# Substitutions in an antibody Fv against a nucleotidyl transferase domain protein

The target was a polymerase nucleotidyl transferase domain-containing protein from Pseudomonadota.

Target sequence: MRSIGQPECGKPFTITVKKTMKSSEALNVHREAIRHVVKSHRASNARVFGSVVHGNDTETSDLDLLIDPTQDTTLMDIGAIRYELRKLLGVPVDVLTPKALPDSFRNNVLAEAIPV

Starting Fv sequence: VH: EVQLVESGGGLVQPGGSLRLSCAASGFTFSNFYMNWVRQAPGKGLEWVGEILTKILGYTTHYAESVKGRFTISRDDSKNSLYLQMNSLKTEDTAVYYCARDTFPSGPEARSEAGTDPWGQGTTVTVSS VL: DIVMTQTPLSLSVTPGQPASISCKSSQSLTEGYGPFDLNWVLQKPGQSPQRLIYEISKRSSGVPDRFSGSGSGTDFTLKISRVEAEDVGVYYCMQDKIDWTFGQGTKLEIK

Co-folded model of the target and the binder:
């Protein structure tokens, strides 16, 4: 069974709907694919934070993703995650690590983040 | 050596349907996002849509001008990309190209960039 | 939709002279650590399009080094240091940040 509301080409009821999806809606449709993209680029523990967690996201809101790098993760991996997720989700995506968070907000973001 | 070959174009009446194919060779087709682009007579290039890889659920995106009428699909076992066009309009008259995205999916994406095959195109004419 | 605007729409150049084409996007195409989302595509007369430049400044295989791309943010430039007869055609900038959109095209001709 597919994720909720996911259309696909070549399936009996492929739905090609051009809607501006909210980041929360894109997340719900694509959770497993997001985890896969993160893992395929040598990272783990994908979590979301920000407006999606607080329930106040809009069609223009970014999906704010927090990931844990491994010892093999490069800056190019982080860029590739962002590229692939923008392509998959059709919404703006930011990809951050705990170290990239501002010191003054790091603990709050880590406490609020919810697993993908 | 990398090749894309479009086929299935022809003359069709408004309201009709047509299915285009694109045969790929010389690269690992299943690793690449694939696109359709069209060019009306005497006009510029217009993106039609995109289909992602199996791991990304074969997700599709379409230009507003074709949404709801066109469906992109792929068969990775046959190295083939398809465009099903329904409810055709005279404005859909164009040469249709298939094109590979610059980067394959996955961790090796940046190292395989730099090859840019487009097919030769197949002509669709929608006319009464 | 990200709008791509090219100038000029037509160029007539004497062989051996430089050419420059500008492209402006309605949104930034330079984010983080790449890949950067600006491409240049050439369509020679009677031929299929071919990608010349990807990631703003990287040449595709087989593209001569007289072609160079530059820019950042929303402003980008394709330069040909010395135009040759084989360079005639229509040049498109293209973004691949969200979907694909093309500029209007710049037709380059030889005087």
């Amino acid at each position: 069974m597919r994720s909720i509301g996911q259309p696909e080409c070549g399936k009996p009821f492929t739905i090609t709907v051009k809607k501006t999806m909210k980041s929360s809606e894109a997340l719900n449709v694509h959770r497993e694919a997001i985890r896969h993209v993160v893992k395929s680029h040598r990272a783990s523990n994908a979590r979301v934070f920000g407006s999606v967690v607080h329930g106040n996201d809009t069609e223009t809101s970014d999906l704010d993703l927090l990931i844990d790098p491994t010892q093999d993760t490069t800056l190019m991996d982080i860029g590739a995650i962002r590229y692939e997720l923008r392509k998959l989700l059709g919404v703006p995506v930011d990809v951050l690590t705990p170290k990239a968070l501002p010191d003054s907000f790091r603990n709050n973001v880590l406490a609020e983040a919810i697993p993908v | 050596e990398v090749q894309l070959v479009e086929s299935g174009g022809g003359l069709v009446q408004p309201g009709g349907s047509l299915r285009l194919s694109c045969a790929a060779s010389g690269f690992t087709f299943s690793n690449f996002y694939m696109n359709w682009v069209r060019q009306a007579p005497g006009k510029g290039l217009e993106w039609v849509g995109e289909i992602l890889t199996k791991i990304l659920g074969y997700t599709t995106h379409y230009a507003e001008s074709v949404k709801g009428r066109f469906t992109i699909s792929r068969d990775d076992s046959k190295n083939s990309l398809y465009l099903q066009m329904n409810s055709l309009k005279t404005e859909d008259t164009a040469v249709y190209y298939c094109a590979r995205d610059t980067f394959p999916s996955g961790p090796e994406a940046r190292s395989e960039a730099g090859t840019d095959p487009w097919g030769q195109g197949t002509t669709v004419t929608v006319s009464s | 939709d990200i709008v791509m605007t090219q100038t000029p729409l037509s160029l007539s150049v004497t062989p051996g002279q430089p050419a420059s084409i500008s492209c402006k996007s309605s949104q930034s195409l330079t984010e983080g650590y790449g890949p950067f989302d600006l491409n240049w595509v050439l369509q020679k007369p009677g031929q299929s399009p071919q990608r010349l430049i990807y990631e703003i400044s990287k040449r595709s295989s087989g593209v001569p080094d007289r072609f160079s791309g530059s820019g950042s943010g929303t402003d980008f430039t394709l330069k040909i240091s010395r135009v040759e007869a084989e360079d005639v055609g229509v040049y498109y900038c293209m973004q691949d940040k969200i979907d694909w959109t093309f500029g209007q095209g710049t037709k380059l001709e030889i005087k």

All structures and outcomes below were predicted by computation, and none was confirmed by experiment.

## Mutant 1: I to F at H:51, D to Q at L:99

The starting Fv served as the template, meaning the best design so far. (H: and L: mark its sequentially numbered heavy and light chains; target residues have no prefix.) Combining I to F at position H:51 with D to Q at position L:99 was worth a look, because it impaired predicted binding.

Neither H:I51 in CDR-H2 nor L:D99 in CDR-L3 had touched the target consistently, and the mutant could not be placed reliably. The contacts left this loss unexplained.

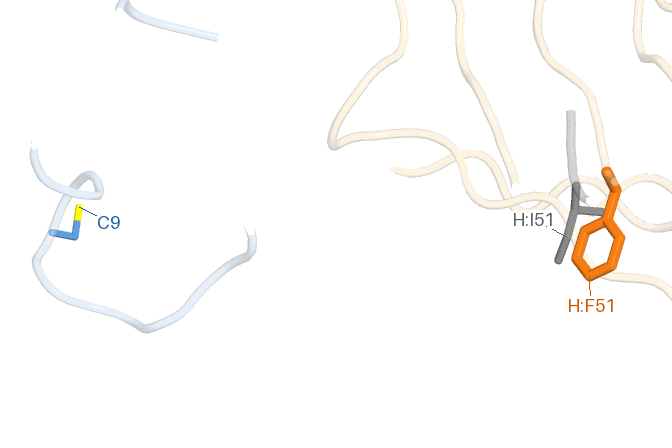
I to F at position H:51 with target C9; in the close-ups, old side chains are gray, new ones orange and target residues blue. In every panel, a dashed line is a polar contact in that particular model; the description keeps to bonds found in a majority of the models.

## Mutant 2: Y to R at H:33, P to L at H:107

With Y to R at position H:33 and P to L at position H:107, the modeled binder appeared to bind far less tightly.

H:Y33 in CDR-H1 had hydrogen-bonded to E84 and lain against K87, while H:P107 in CDR-H3 had only grazed S40, H41 and R42. No dependable complex emerged. Arginine beside K87 may have been repelled, although the proline's share was unknown.

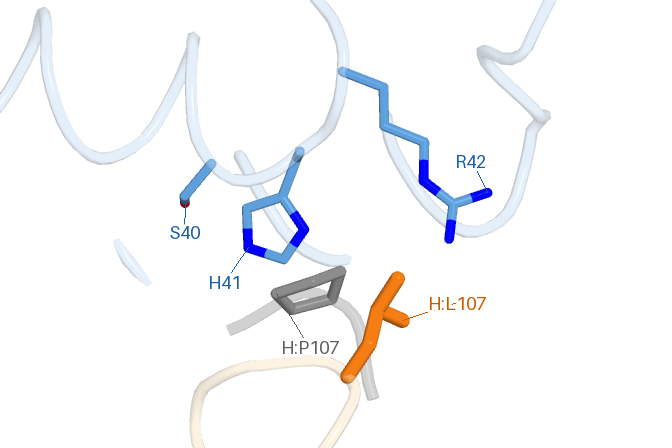
P to L at position H:107, overlaid on the template's pose, with target S40, H41 and R42.

## Mutant 3: L to V at H:52, K to E at L:97

With L to V at position H:52 and K to E at position L:97 in place, the binder was predicted to bind worse.

H:L52 in CDR-H2 had rested on K87 and L88. L:K97 in CDR-L3 had leaned on R86 despite their like charges. Glutamate looked complementary on paper, but lost packing may have outweighed any attraction; the mutant's placement was too uncertain to tell.

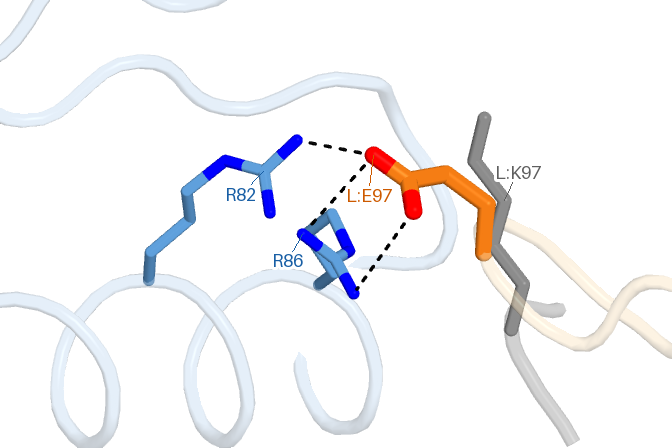
K to E at position L:97 with target R82 and R86.

## Mutant 4: G to F at L:32, G to Y at L:34

Modeling suggested that, upon G to F at position L:32 and G to Y at position L:34, the binder lost affinity.

In CDR-L1, L:G32 had brushed R82, and L:G34 had brushed G79 and A80. Aromatic rings may have crowded this target helix or distorted the loop, though no trustworthy structure showed it.

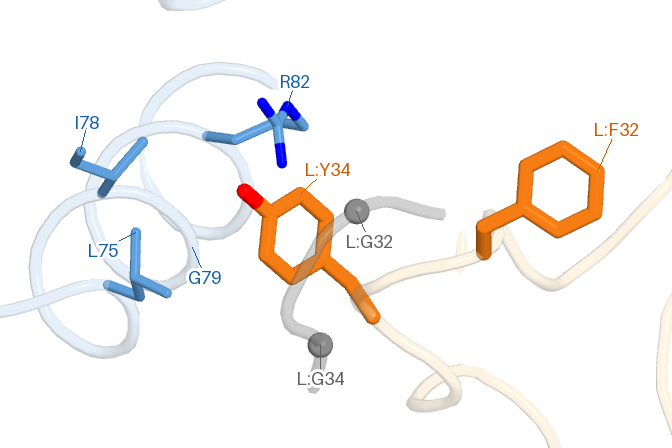
G to Y at position L:34 and G to F at position L:32, overlaid on the template's pose, with target L75, I78, G79 and R82.

## Mutant 5: E to Q at H:50, G to Q at H:106

For E to Q at position H:50 and G to Q at position H:106, the predicted change in binding was essentially none, and the template was kept.

In CDR-H2, the salt bridge from H:E50 to K87 faded to a light touch. In CDR-H3, H:Q106 lost glycine's backbone hydrogen bond to E84 and merely grazed S40. Possibly in compensation, H:R110 gained a hydrogen bond to H41 and a salt bridge with D77, though it also approached the positive R42.

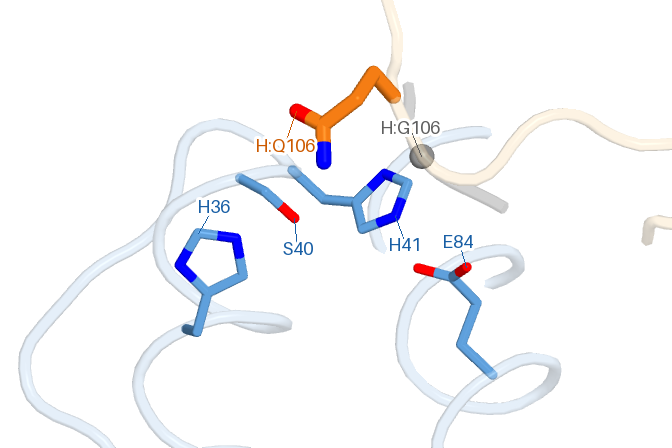
G to Q at position H:106 with target H36, S40, H41 and E84.

## Mutant 6: G to N at H:57, L to F at L:38

Pairing G to N at position H:57 with L to F at position L:38 deserved attention, because it severely impaired predicted binding.

Neither H:G57 in CDR-H2 nor L:L38 in CDR-L1 had made lasting target contact, and the mutant had no well-defined binding mode. Contacts offered no explanation.

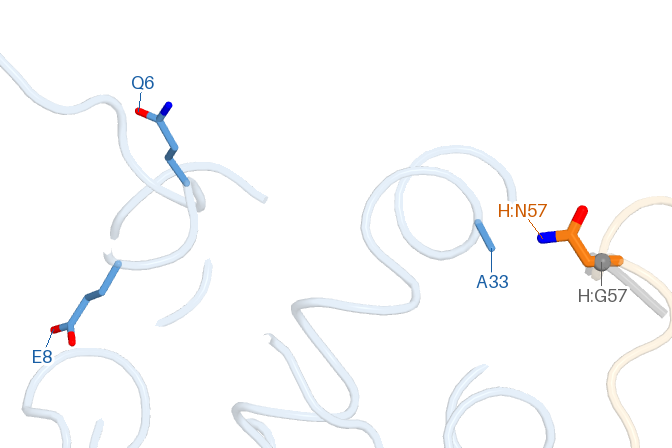
G to N at position H:57 with target Q6, E8 and A33.

## Mutant 7: G to H at H:106, G to W at L:32

With G to H at position H:106 and G to W at position L:32, the binder appeared far weaker in the prediction.

The backbone of H:G106 had bonded to E84, and L:G32 had skimmed R82. The new contacts could not be assigned. Since glutamine at H:106 had been tolerated in mutant 5, losing that glycine seemed an insufficient reason; either ring may have fitted poorly.

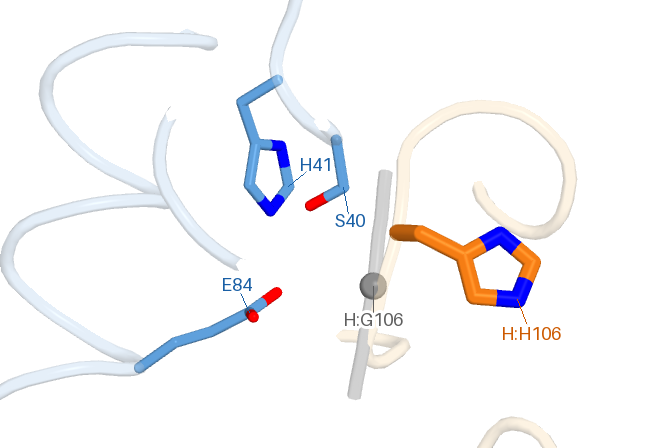
G to H at position H:106 with target S40, H41 and E84.

## Mutant 8: P to W at L:35, D to Q at L:99

With P to W at position L:35 and D to Q at position L:99 in place, the binder was expected to bind much worse.

L:P35 in CDR-L1 had sat against Y83, perhaps with too little room for tryptophan. However, the mutant's geometry was unresolved, and the substitution at the noncontacting L:99 had also featured in mutant 1, so it remained suspect.

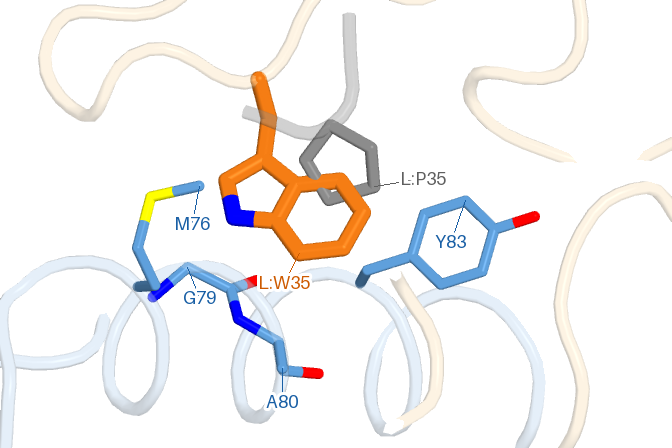
P to W at position L:35, overlaid on the template's pose, with target M76, G79, A80 and Y83.

## Mutant 9: G to N at H:57, D to N at L:37

Modeling suggested that, upon G to N at position H:57 and D to N at position L:37, the binder lost much of its affinity.

L:D37 in CDR-L1 had formed a salt bridge with R86, which neutral asparagine could not reproduce. No credible arrangement was found. Because mutant 6 had also carried H:N57, the missing charge could not take all the blame.

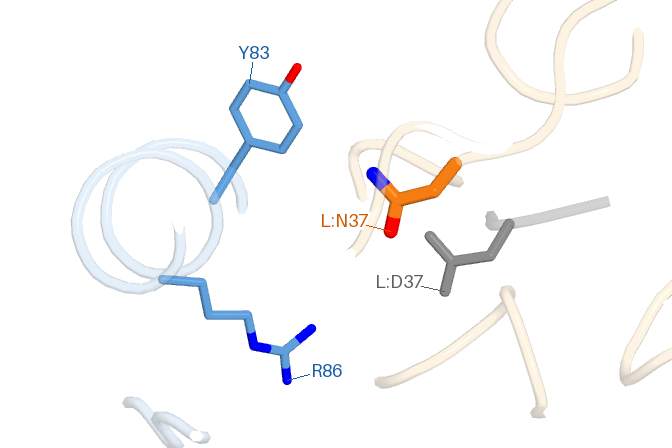
D to N at position L:37 with target Y83 and R86.

## Mutant 10: G to P at L:32, I to F at L:98

For G to P at position L:32 and I to F at position L:98, the computed change in binding was an increase. This mutant became the template.

L:I98 in CDR-L3 had lacked a stable contact, whereas L:F98 lay across R86, G90, V91 and P92 and made a backbone hydrogen bond to K87. A flat ring plausibly suited this surface, where the helix gave way to a loop. L:P32 turned a faint contact with R82 into a backbone hydrogen bond, and L:E31 gained packing and a salt bridge with R82, perhaps because proline stiffened CDR-L1. Neither substitution was tested alone.

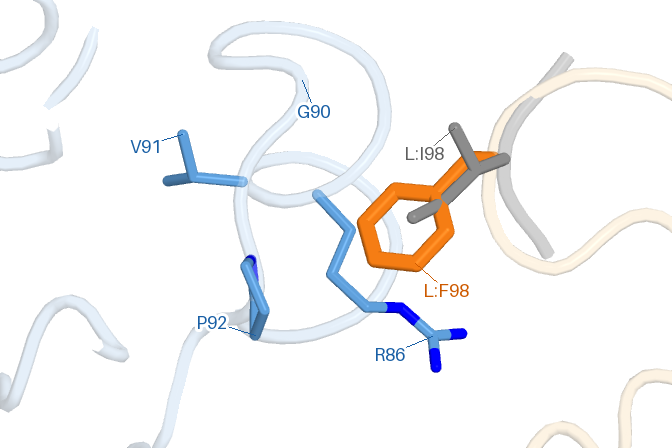
I to F at position L:98 with target R86, G90, V91 and P92.

## Mutant 11: L to N at H:52, D to G at H:101

Combining L to N at position H:52 with D to G at position H:101 was instructive, because it sharply reduced predicted binding.

H:N52 traded packing against K87 and L88 for a hydrogen bond to the K87 backbone. In CDR-H3, H:G101 gave up aspartate's hydrogen bond to Y83 and salt bridge with K87. The bonds from H:Y33 and H:S105 to E84 also vanished, as did the bridge from L:D37 to R86. A new backbone bond from L:D96 to K87 apparently could not compensate.

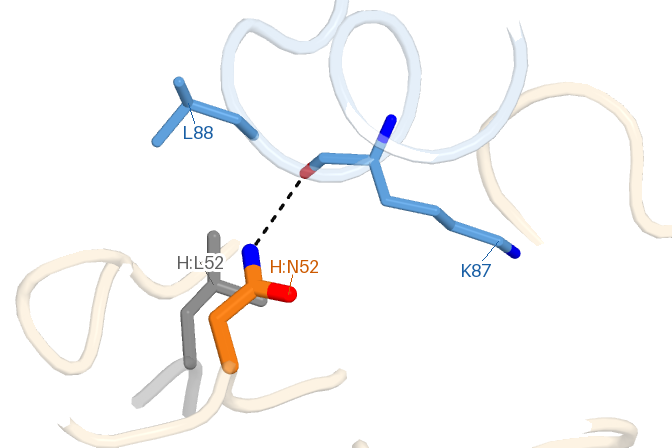
L to N at position H:52 with target K87 and L88.

## Mutant 12: G to S at H:106, D to N at L:96

With G to S at position H:106 and D to N at position L:96, the modeled binder appeared to bind more tightly. Both substitutions entered the template.

L:D96 in CDR-L3 had hardly reached Y83 and K87, but L:N96, able to donate as well as accept, hydrogen-bonded to Y83. H:S106 lost the backbone bond to E84 and only brushed H41. Elsewhere, H:Y33 settled against E84, H:F103 met A80, and the L:K97 backbone bonded to R86. These gains seemingly outweighed lost contacts between H:D101 and K87, H:S105 and E84, and H:P107 and S40.

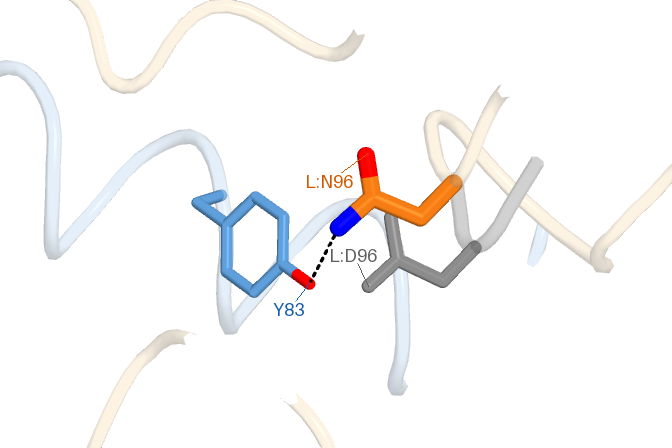
D to N at position L:96 with target Y83.

## Mutant 13: P to E at L:35, F to Y at L:98

With P to E at position L:35 and F to Y at position L:98 in place, the binder was predicted to bind far worse.

L:E35 abandoned proline's packing against G79 and Y83. L:Y98 kept R86 and K87 but lost G90 and V91. The binder shifted, bringing H:Y33 and H:D101 against Y83 while breaking contacts from H:L52 to L88, L:P32 to R82 and L:N96 to Y83. Added polarity may have suited these packing sites poorly.

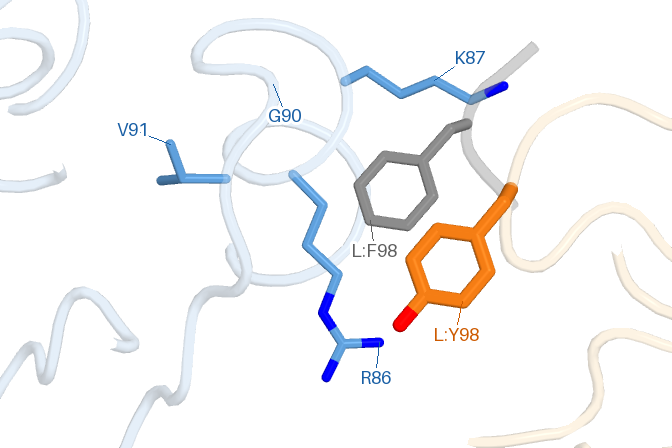
F to Y at position L:98 with target R86, K87, G90 and V91.

## Mutant 14: K to D at L:97, F to E at L:98

Modeling suggested that, upon K to D at position L:97 and F to E at position L:98, affinity fell steeply.

L:D97 exchanged its R86 contacts for a backbone bond to K87, and L:E98 only skimmed K87 and G90. Neither acid formed a salt bridge, and L:D37 lost its own with R86. This basic patch seemed to reward packing over extra negative charge.

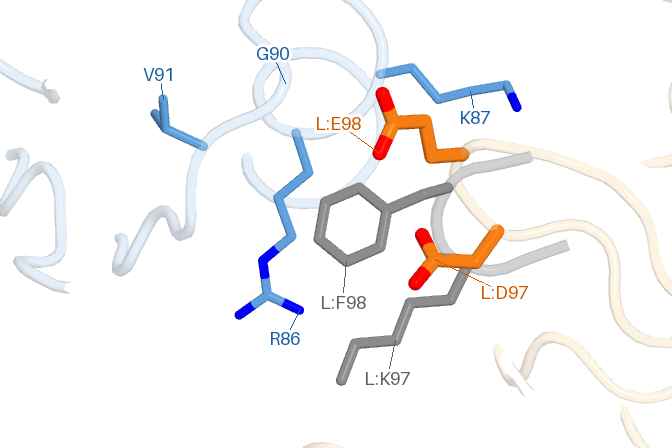
F to E at position L:98 and K to D at position L:97 with target R86, K87, G90 and V91.

## Mutant 15: E to Q at H:50, P to Y at L:32

For E to Q at position H:50 and P to Y at position L:32, the predicted change in binding was a large decrease.

H:Q50 again lost the bridge to K87. L:Y32 let go of R82, although the L:Y33 backbone picked it up. Since mutant 5 had tolerated H:Q50, tyrosine was the likelier cause, but that comparison involved a different background.

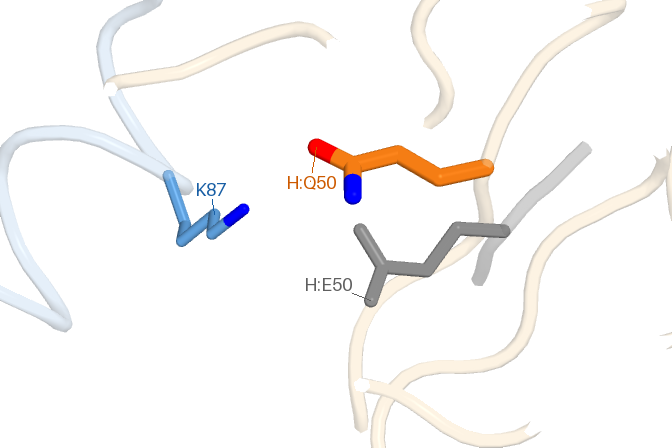
E to Q at position H:50 with target K87.

## Mutant 16: I to A at H:55, F to W at L:98

Pairing I to A at position H:55 with F to W at position L:98 was worth a look, because it improved predicted binding. This mutant became the template.

L:W98 kept phenylalanine's contacts and reached P92, which L:F98 no longer covered in the preceding template. In CDR-H2, the smaller H:A55 still rested against target H36. The broader ring was a plausible source of the gain, though it was not isolated.

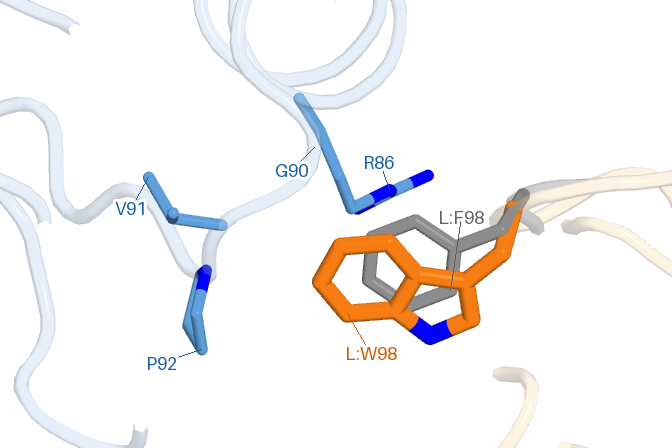
F to W at position L:98 with target R86, G90, V91 and P92.

## Mutant 17: L to W at H:52, S to Y at H:105

With L to W at position H:52 and S to Y at position H:105, the modeled binder appeared to bind much less tightly.

H:L52 had nestled against L88, while H:S105 in CDR-H3 had lightly touched S40, H41 and E84. Either ring may have been too large, but the mutant could not be positioned with confidence.

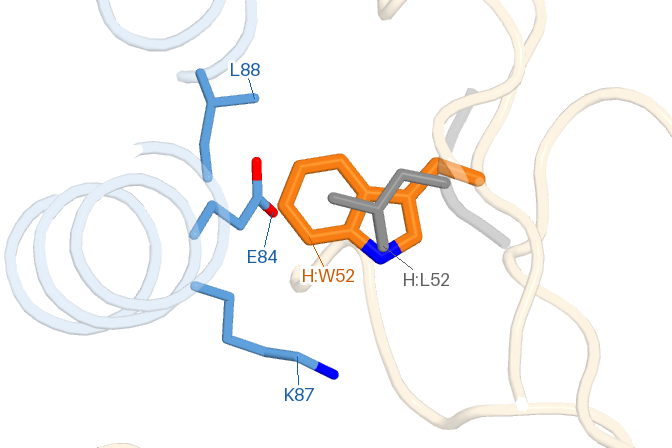
L to W at position H:52 with target E84, K87 and L88.

## The final design

Mutant 16 was the best overall, with predicted binding far better than that of the start. It carried H:A55, H:S106, L:P32, L:N96 and L:W98.

Final sequence: VH: EVQLVESGGGLVQPGGSLRLSCAASGFTFSNFYMNWVRQAPGKGLEWVGEILTKALGYTTHYAESVKGRFTISRDDSKNSLYLQMNSLKTEDTAVYYCARDTFPSSPEARSEAGTDPWGQGTTVTVSS VL: DIVMTQTPLSLSVTPGQPASISCKSSQSLTEPYGPFDLNWVLQKPGQSPQRLIYEISKRSSGVPDRFSGSGSGTDFTLKISRVEAEDVGVYYCMQNKWDWTFGQGTKLEIK

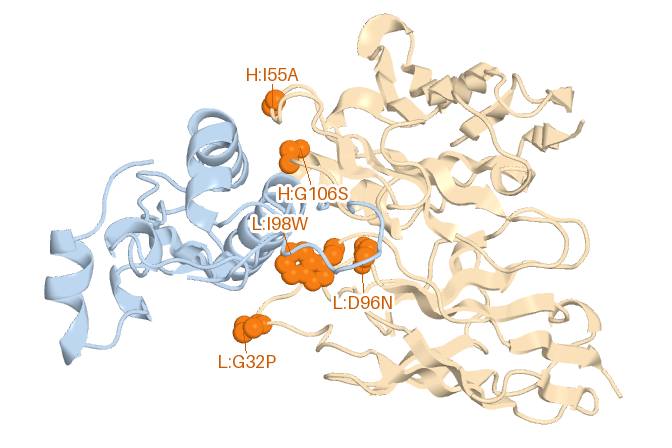
The whole final complex, with the target pale blue, the binder pale orange and side chains that differ from the start as orange spheres.

## What the predictions favored

The confidently modeled final interface centered on the target helix from L75 to L88. The predictions favored acids facing its basic residues: H:E50 at K87, L:D37 at R86, and L:E31 at R82 and R86. Polar side chains supplied hydrogen bonds, from H:Y33 to E84 and from H:D101 and L:N96 to Y83, while H:R110 paired with D77.

For packing, they favored a large, mostly nonpolar ring at L:98 over R86, G90, V91 and P92, and leucines at H:52 and H:56 against L88. H:F103 and L:P35 covered Y83, L:Y33 covered L75 and I78, and a compact proline at L:32 presented its backbone to R82.

They disfavored mutants with aromatics at L:32 or L:34, acids at L:97 or L:98, or replacements of H:L52 or L:P35. H:N57 and L:Q99 also appeared only in losing mutants, although the original residues made no steady contact. Because every substitution came paired with another, each preference remained an inference.